# Nanobody substitutions against an MCM3-like winged helix domain

The target was an MCM3-like winged helix domain-containing protein from Euteleostomi.

Target sequence: MDAPVPPSQDGQTDGQTEVSADRLKEFKSSLLEVFRSAHAQSVGMNSLMESVNKDRDAPFTLTEVRAALARMQDDNQIMVADDIIFLI

Starting nanobody (VHH), numbered sequentially rather than by an antibody scheme: EVQLVESGGGLVQTGDSLRLSCAASGSLDSFSEIAWFRQAPGKQRELVARVIRSGTINYADFAKVRFTISRDTAKQTVYLQMSSLRPEDTAVYYCAVDLLRKWYWGQGTQVTVSS

Predicted complex (target, then binder):
Amino acid sequence: MDAPVPPSQDGQTDGQTEVSADRLKEFKSSLLEVFRSAHAQSVGMNSLMESVNKDRDAPFTLTEVRAALARMQDDNQIMVADDIIFLI
Amino acid sequence: EVQLVESGGGLVQTGDSLRLSCAASGSLDSFSEIAWFRQAPGKQRELVARVIRSGTINYADFAKVRFTISRDTAKQTVYLQMSSLRPEDTAVYYCAVDLLRKWYWGQGTQVTVSS
């Protein structure tokens, strides 16, 4: 069932449950770029938020980011410990 | 509250094997995740291996072939078996567990691999 509301309005009410596959894919790409560009194996939550939202028209909210990280962790792509994100 | 104590580190030579142990103060079955991390001087801490409650195990790329995480629930102990050690494996190794959405960390054990 596709969202009946335009994307610019729909994404504001529930960043976790109805986060689109495209939004999640966009976040995953941004996160991997953060690790790649910093040559890092981990990143803190504050640094992650700043980096993925730099120059972005529709910034990810903290709620969206935590939901996306939880999904990625459940899929064994990353691990979050004490607000530090580690690549698996 | 969980206490974790790593042991088994030491000075070894390239190509050697070493088994690290992590004694936990509580039941291993109560943890949703159990993991080993390492941190070399001047570098960021990195995941080595993890196991989740379902039994799924994940390894970092550098560890996939050479390292094995395991556990002995009777002894409340987690292990990291390391083989074919290299100088770049030199680091402090930490075990960590997630209990009720809080992470607990050991104090670490030093592994030094000489060339």

All structures and changes in binding described here were predicted by computation, and none was measured.

## 1. I52H+R101G

The nanobody substitutions I52H+R101G, in CDR2 and CDR3, were predicted to be beneficial, and this candidate became the parent sequence. The starting design could not be placed reliably on the target, and neither new residue made a consistent contact. The contacts therefore did not explain the gain or show which substitution mattered.

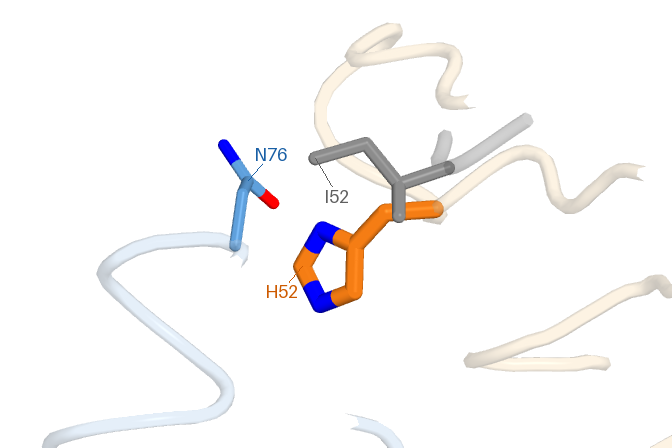
I52H is shown near target N76, with the old side chain in gray, the new one in orange and the target in blue. Dashes in these pictures mark polar contacts in a single prediction; the discussion ignores those that don't recur across predictions.

## 2. W103T

W103T, in CDR3, was expected to give a much stronger binder and was carried forward. Tryptophan had lain against target M79, A81 and D82 and hydrogen-bonded to the V80 backbone. Threonine touched target A81 and bonded to the D82 backbone instead. Elsewhere, binder E33 reached target Q73, binder A35 met target M79, and binder R50 bonded to the target Q73 backbone. Removing the bulky ring probably let CDR1 and CDR2 settle against the target.

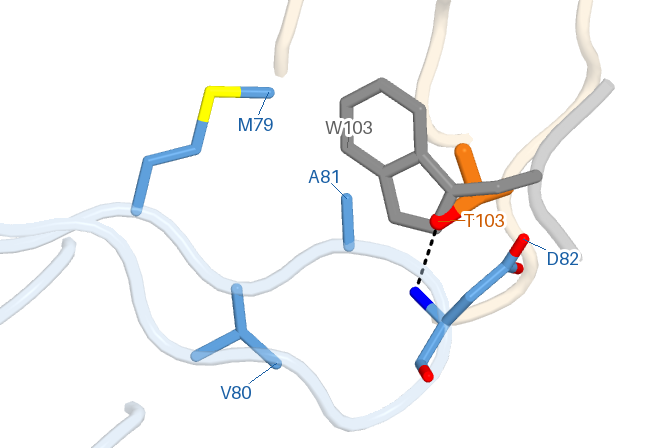
W103T is shown with target M79, V80, A81 and D82.

## 3. N58W+T103E

N58W+T103E was predicted to be strongly deleterious. In CDR2, tryptophan touched target I88, as asparagine had. Glutamate kept the bond to the target D82 backbone but brought a negative charge close to that acidic residue. Despite some new packing, hydrogen bonds from binder R50, H52 and W105 were lost. Charge repulsion was a plausible cause, although N58W may have contributed.

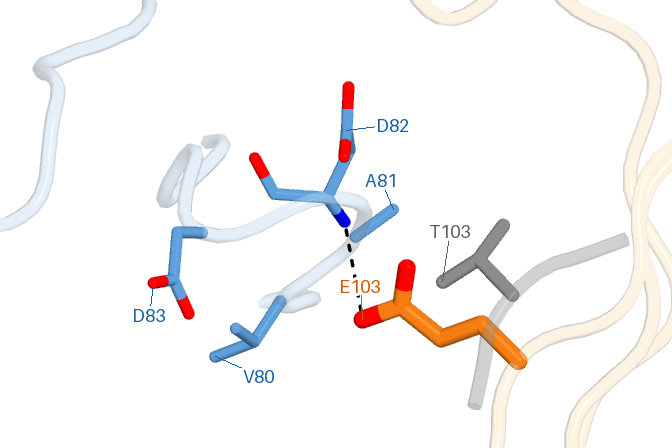
T103E is shown beside target V80, A81, D82 and D83.

## 4. T103S

With T103S, the candidate was expected to bind much more weakly than the parent sequence. Threonine had rested on target A81 and bonded to the D82 backbone, whereas the serine variant had no dependable binding mode. Serine keeps the hydroxyl but lacks the methyl group, which suggested that threonine's branched shape mattered.

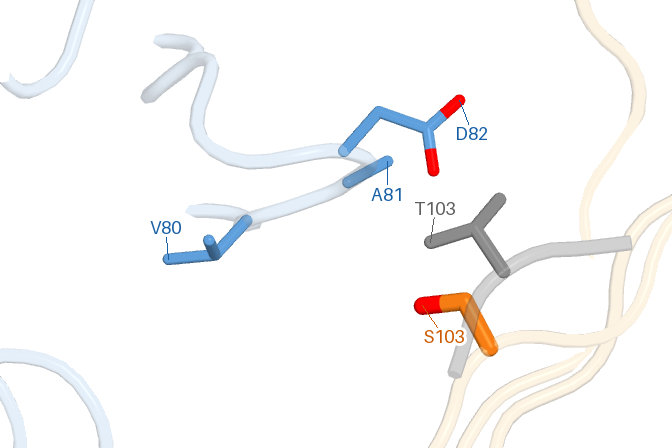
T103S appears alongside target V80, A81 and D82.

## 5. A35V

The CDR1 substitution A35V was predicted to be highly deleterious. Valine touched target M79 just as alanine had, but binder R50 lost its contact with that methionine. The extra methyl groups may have crowded a spot shared by several binder side chains.

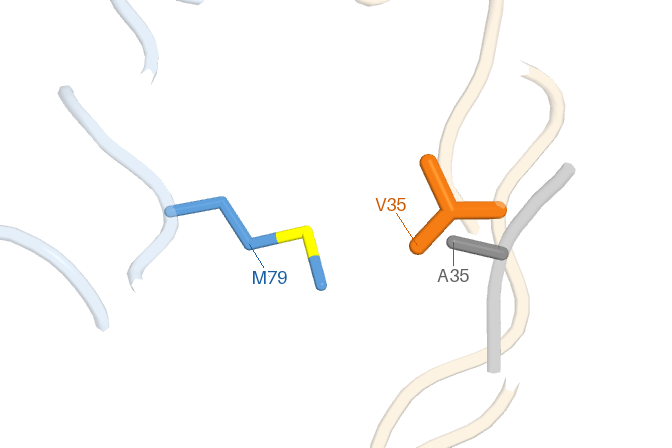
A35V is shown next to target M79.

## 6. A35K

A35K was expected to make a far weaker binder. Alanine had sat against target M79, and with lysine no reliable complex emerged. A long, charged side chain probably fitted poorly into a small space beside a hydrophobic residue.

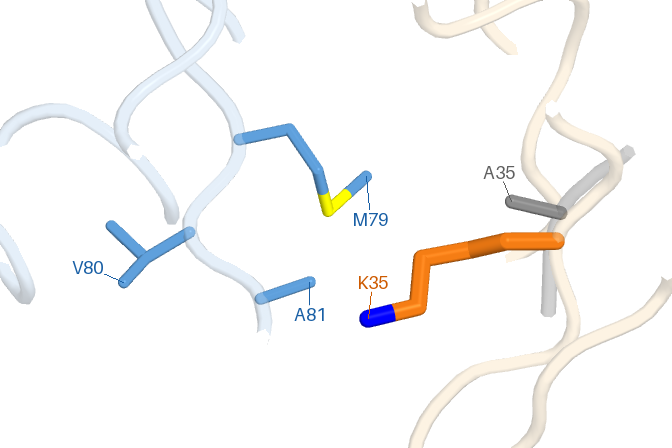
A35K is drawn with target M79, V80 and A81.

## 7. E33R+T103G

For E33R+T103G, the prediction was strongly deleterious. Binder E33, in CDR1, had hydrogen-bonded to target Q73 and touched target M79, while binder T103 had engaged target A81 and D82. The candidate could not be positioned with confidence. Either the charge reversal or the removal of the threonine side chain could have been responsible.

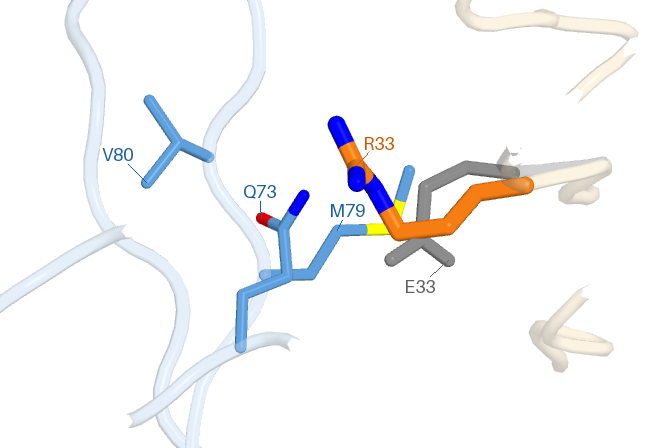
E33R is overlaid on the parent's pose, with target Q73, M79 and V80.

## 8. D98N

D98N, in CDR3, was predicted to be beneficial and joined the parent sequence. Aspartate had made no lasting contact, whereas asparagine hydrogen-bonded to the backbone of target V80. An amide can donate a hydrogen bond where a carboxylate cannot, which probably suited this target strand. Binder W105 also gained packing against target D82, although binder E33 lost its hydrogen bond to target Q73.

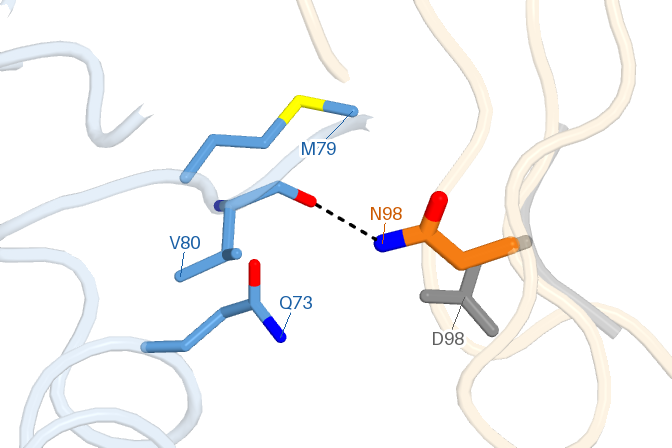
D98N is shown with target Q73, M79 and V80.

## 9. E33Q

The E33Q candidate was expected to be a much weaker binder. Glutamine kept the contacts with target Q73 and M79 and added a hydrogen bond to Q73. However, binder R50 lost its bond to the target Q73 backbone and its contact with target I88, and binder H52 no longer leaned on target D74. The glutamate's charge may have helped to position R50, a role the new bond did not replace.

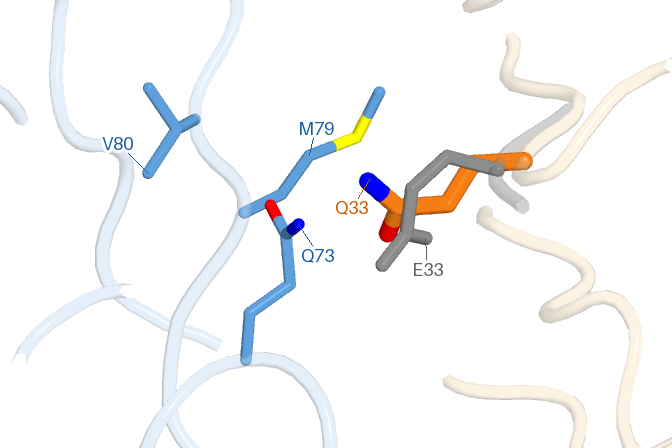
E33Q appears beside target Q73, M79 and V80.

## 10. H52T

H52T was predicted to be very deleterious. Histidine had lain against target D74 and hydrogen-bonded to it, while threonine only grazed target N76. Packing also disappeared between binder E33 and target M79, and between binder T56 and target N76. Threonine was probably too short to reach the target's aspartate.

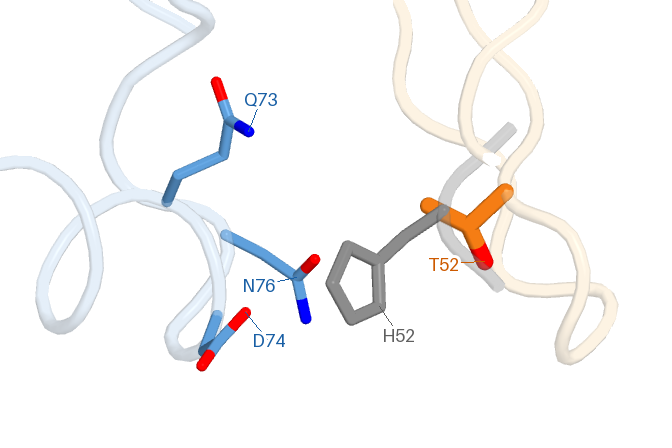
H52T is drawn with target Q73, D74 and N76.

## 11. D29S+E33Q

A weaker binder was expected from D29S+E33Q, both in CDR1. Glutamine again bonded to target Q73, and binder R50 again lost its bond to that residue's backbone. Binder W105 also lost packing against target D82. The penalty was smaller than for E33Q alone, so D29S may have softened it, but the contacts did not show how: binder position 29 had no consistent partner before or after.

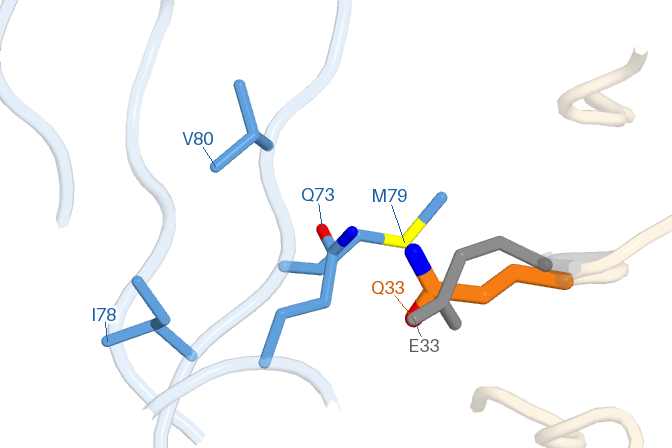
E33Q is shown among target Q73, I78, M79 and V80.

## 12. R50S

R50S, in CDR2, was predicted to be severely deleterious. Arginine had hydrogen-bonded to target N76 and the Q73 backbone while lying against target N76, M79 and I88. With serine, the nanobody found no well-defined placement. Such a short side chain presumably could not span these polar and hydrophobic partners.

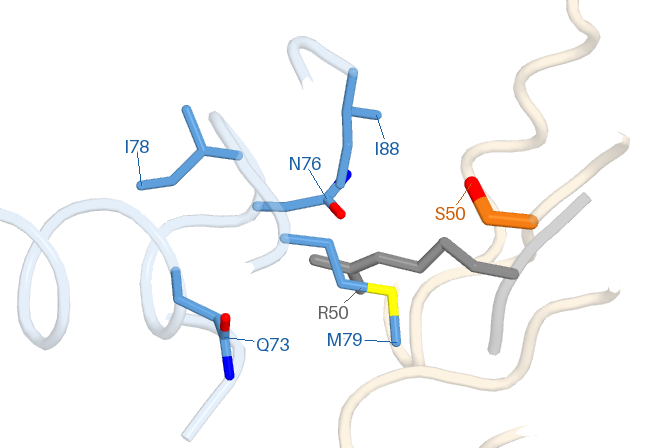
R50S is shown with target Q73, N76, I78, M79 and I88.

## 13. A35F+R50Y

The A35F+R50Y candidate was expected to bind far more weakly. Both original residues had touched target M79, and replacing them with aromatic rings left the binding mode uncertain. Crowding around the methionine and loss of arginine's hydrogen bonds were both plausible causes, and they could not be separated.

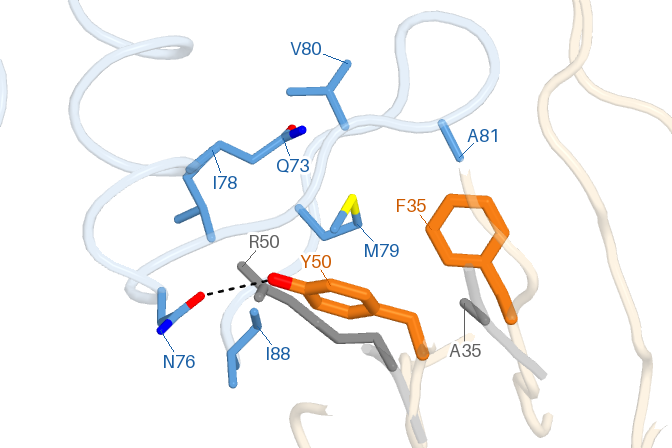
A35F+R50Y is drawn with target residues including Q73, N76, M79 and I88.

## 14. R50M

R50M was predicted to be strongly deleterious, and no trustworthy complex was obtained. Methionine is long and could in principle mimic arginine's packing against target M79 and I88, but it lacks the charged, hydrogen-bonding tip. This suggested that the bonds to target Q73 and N76 mattered as well as reach.

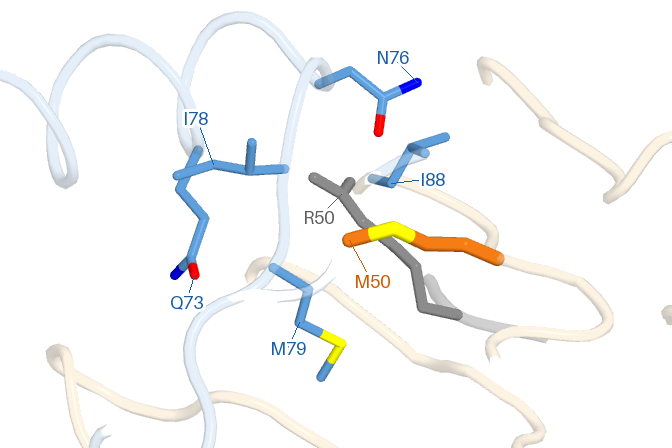
R50M appears with target Q73, N76, I78, M79 and I88.

## 15. E33L+T103E

E33L+T103E was expected to yield a much weaker binder. The original residues had contacted target Q73 and M79, and target A81 and D82, respectively, but the candidate had no reliable placement. Leucine removed a potentially useful charge, and glutamate may have repelled target D82. Neither effect was isolated.

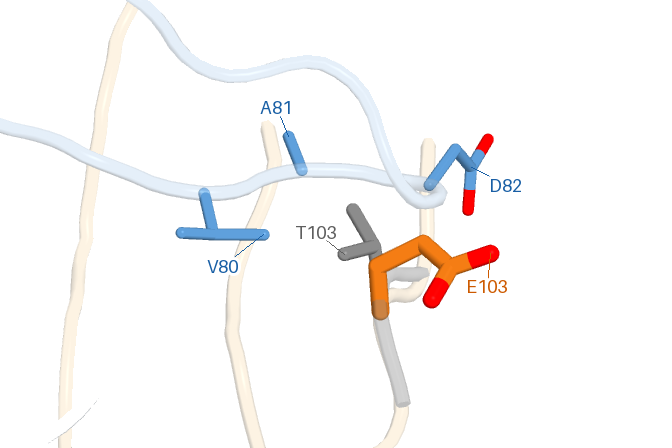
T103E is overlaid on the parent's pose, with target V80, A81 and D82.

## 16. E33D+T103V

The pair E33D+T103V was predicted to be highly deleterious. Aspartate bonded to target Q73 and still touched M79, but no longer packed against Q73. Valine kept only the contact with target A81, losing the bond to the D82 backbone. Binder L47, R50 and H52 also lost interactions. Keeping the charge at position 33 and the shape at 103 was not enough, perhaps because glutamate's length or threonine's hydroxyl was also needed.

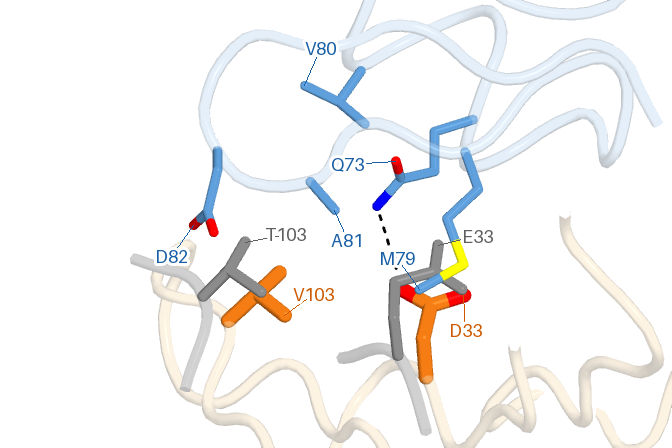
E33D+T103V is shown with target Q73, M79, V80, A81 and D82.

## 17. N98L

N98L was expected to weaken binding. Asparagine's hydrogen bond to the target V80 backbone gave way to a marginal contact with target Q73, and binder H52 lost packing against target D74. Leucine is similar in size but nonpolar, supporting the inference that the amide was the useful feature.

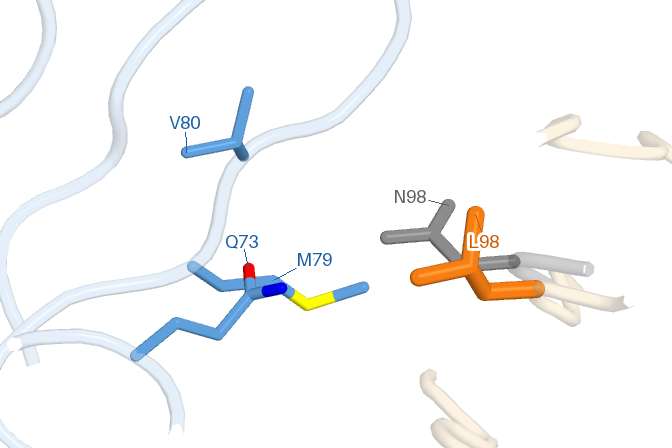
N98L is drawn beside target Q73, M79 and V80.

## 18. R50V+N98Q

Together, R50V+N98Q were predicted to be very deleterious. The original residues had bonded to target Q73, N76 and V80, and without them the complex could not be modelled confidently. Losing arginine could have sufficed, judging by R50S and R50M, so the effect of the longer amide at binder position 98 remained unknown.

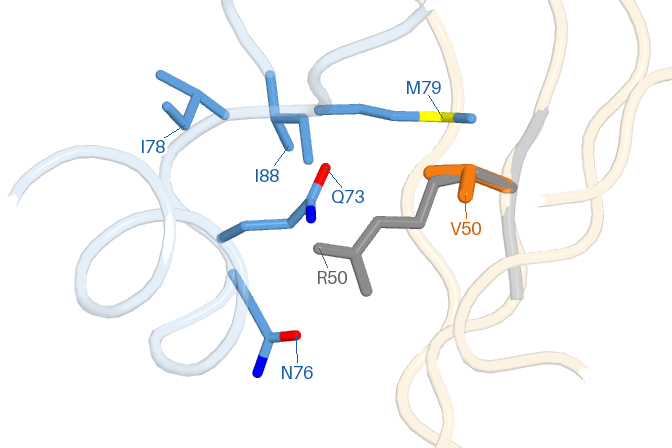
R50V is overlaid on the parent's pose, with target Q73, N76, I78, M79 and I88.

## 19. T103W

The reversion T103W was expected to produce a far weaker binder. Tryptophan again reached target M79 and bonded to the backbone of V80 rather than D82. Binder R45 and L47 gained contacts, but binder E33 lost its packing against target Q73 and M79, and binder A35 also parted from M79. This mirrored candidate 2 and suggested that the large ring kept CDR1 away from the methionine.

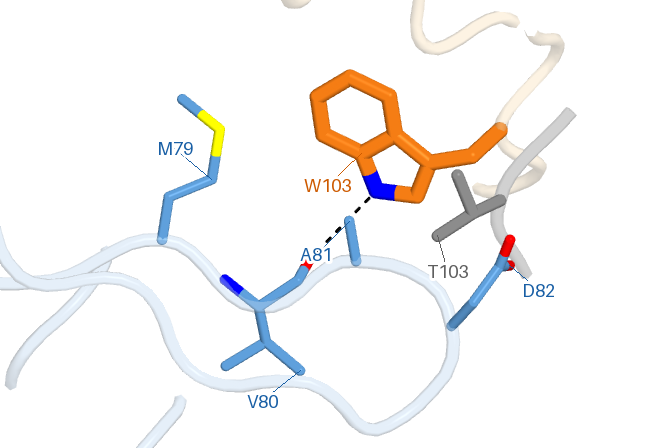
T103W is shown with target M79, V80, A81 and D82.

## Final design

The best design carried I52H+D98N+R101G+W103T. It had a confidently modelled interface and was expected to be a much stronger binder than the starting nanobody.

Final sequence: EVQLVESGGGLVQTGDSLRLSCAASGSLDSFSEIAWFRQAPGKQRELVARVHRSGTINYADFAKVRFTISRDTAKQTVYLQMSSLRPEDTAVYYCAVNLLGKTYWGQGTQVTVSS

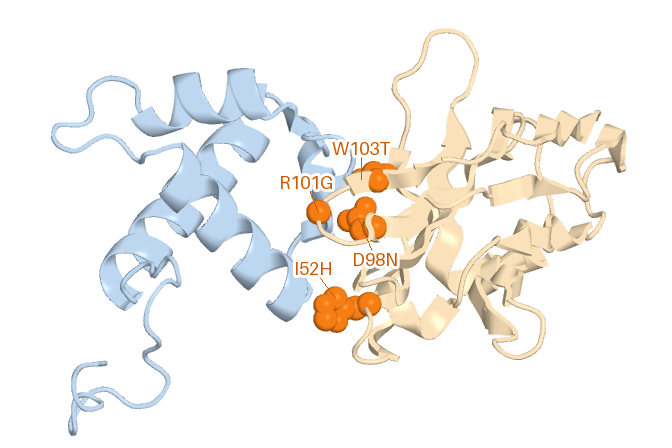
The whole final complex is shown with the target in pale blue, the binder in pale orange and the substituted side chains as orange spheres.

## What this target wants from a binder

The predictions favored a close fit around target M79, flanked by hydrogen bonds, several of them to the target backbone. Binder E33, A35, F37 and R50 surrounded the methionine. Binder F37 and L47 covered target F86, while binder R50 and N58 met target I88.

In CDR1, the preferred residues were glutamate at 33 and a small alanine at 35. In CDR2, they were arginine at 50, bonding to target Q73 and N76, and histidine at 52, reaching target D74. In CDR3, they were asparagine at 98 for the target V80 backbone and a compact, branched, polar threonine at 103 for target A81 and D82. Binder T56 and W105 added bonds to target N76 and D82, respectively, but like F37 and L47 they were never varied.

The predictions argued against bulk at binder positions 35 and 103, replacing R50 or E33, shortening H52, a nonpolar residue at 98 and, less certainly, negative charge near target D82. Even conservative changes such as T103S, A35V and E33Q carried large predicted penalties, and a new contact often failed to make up for those lost elsewhere.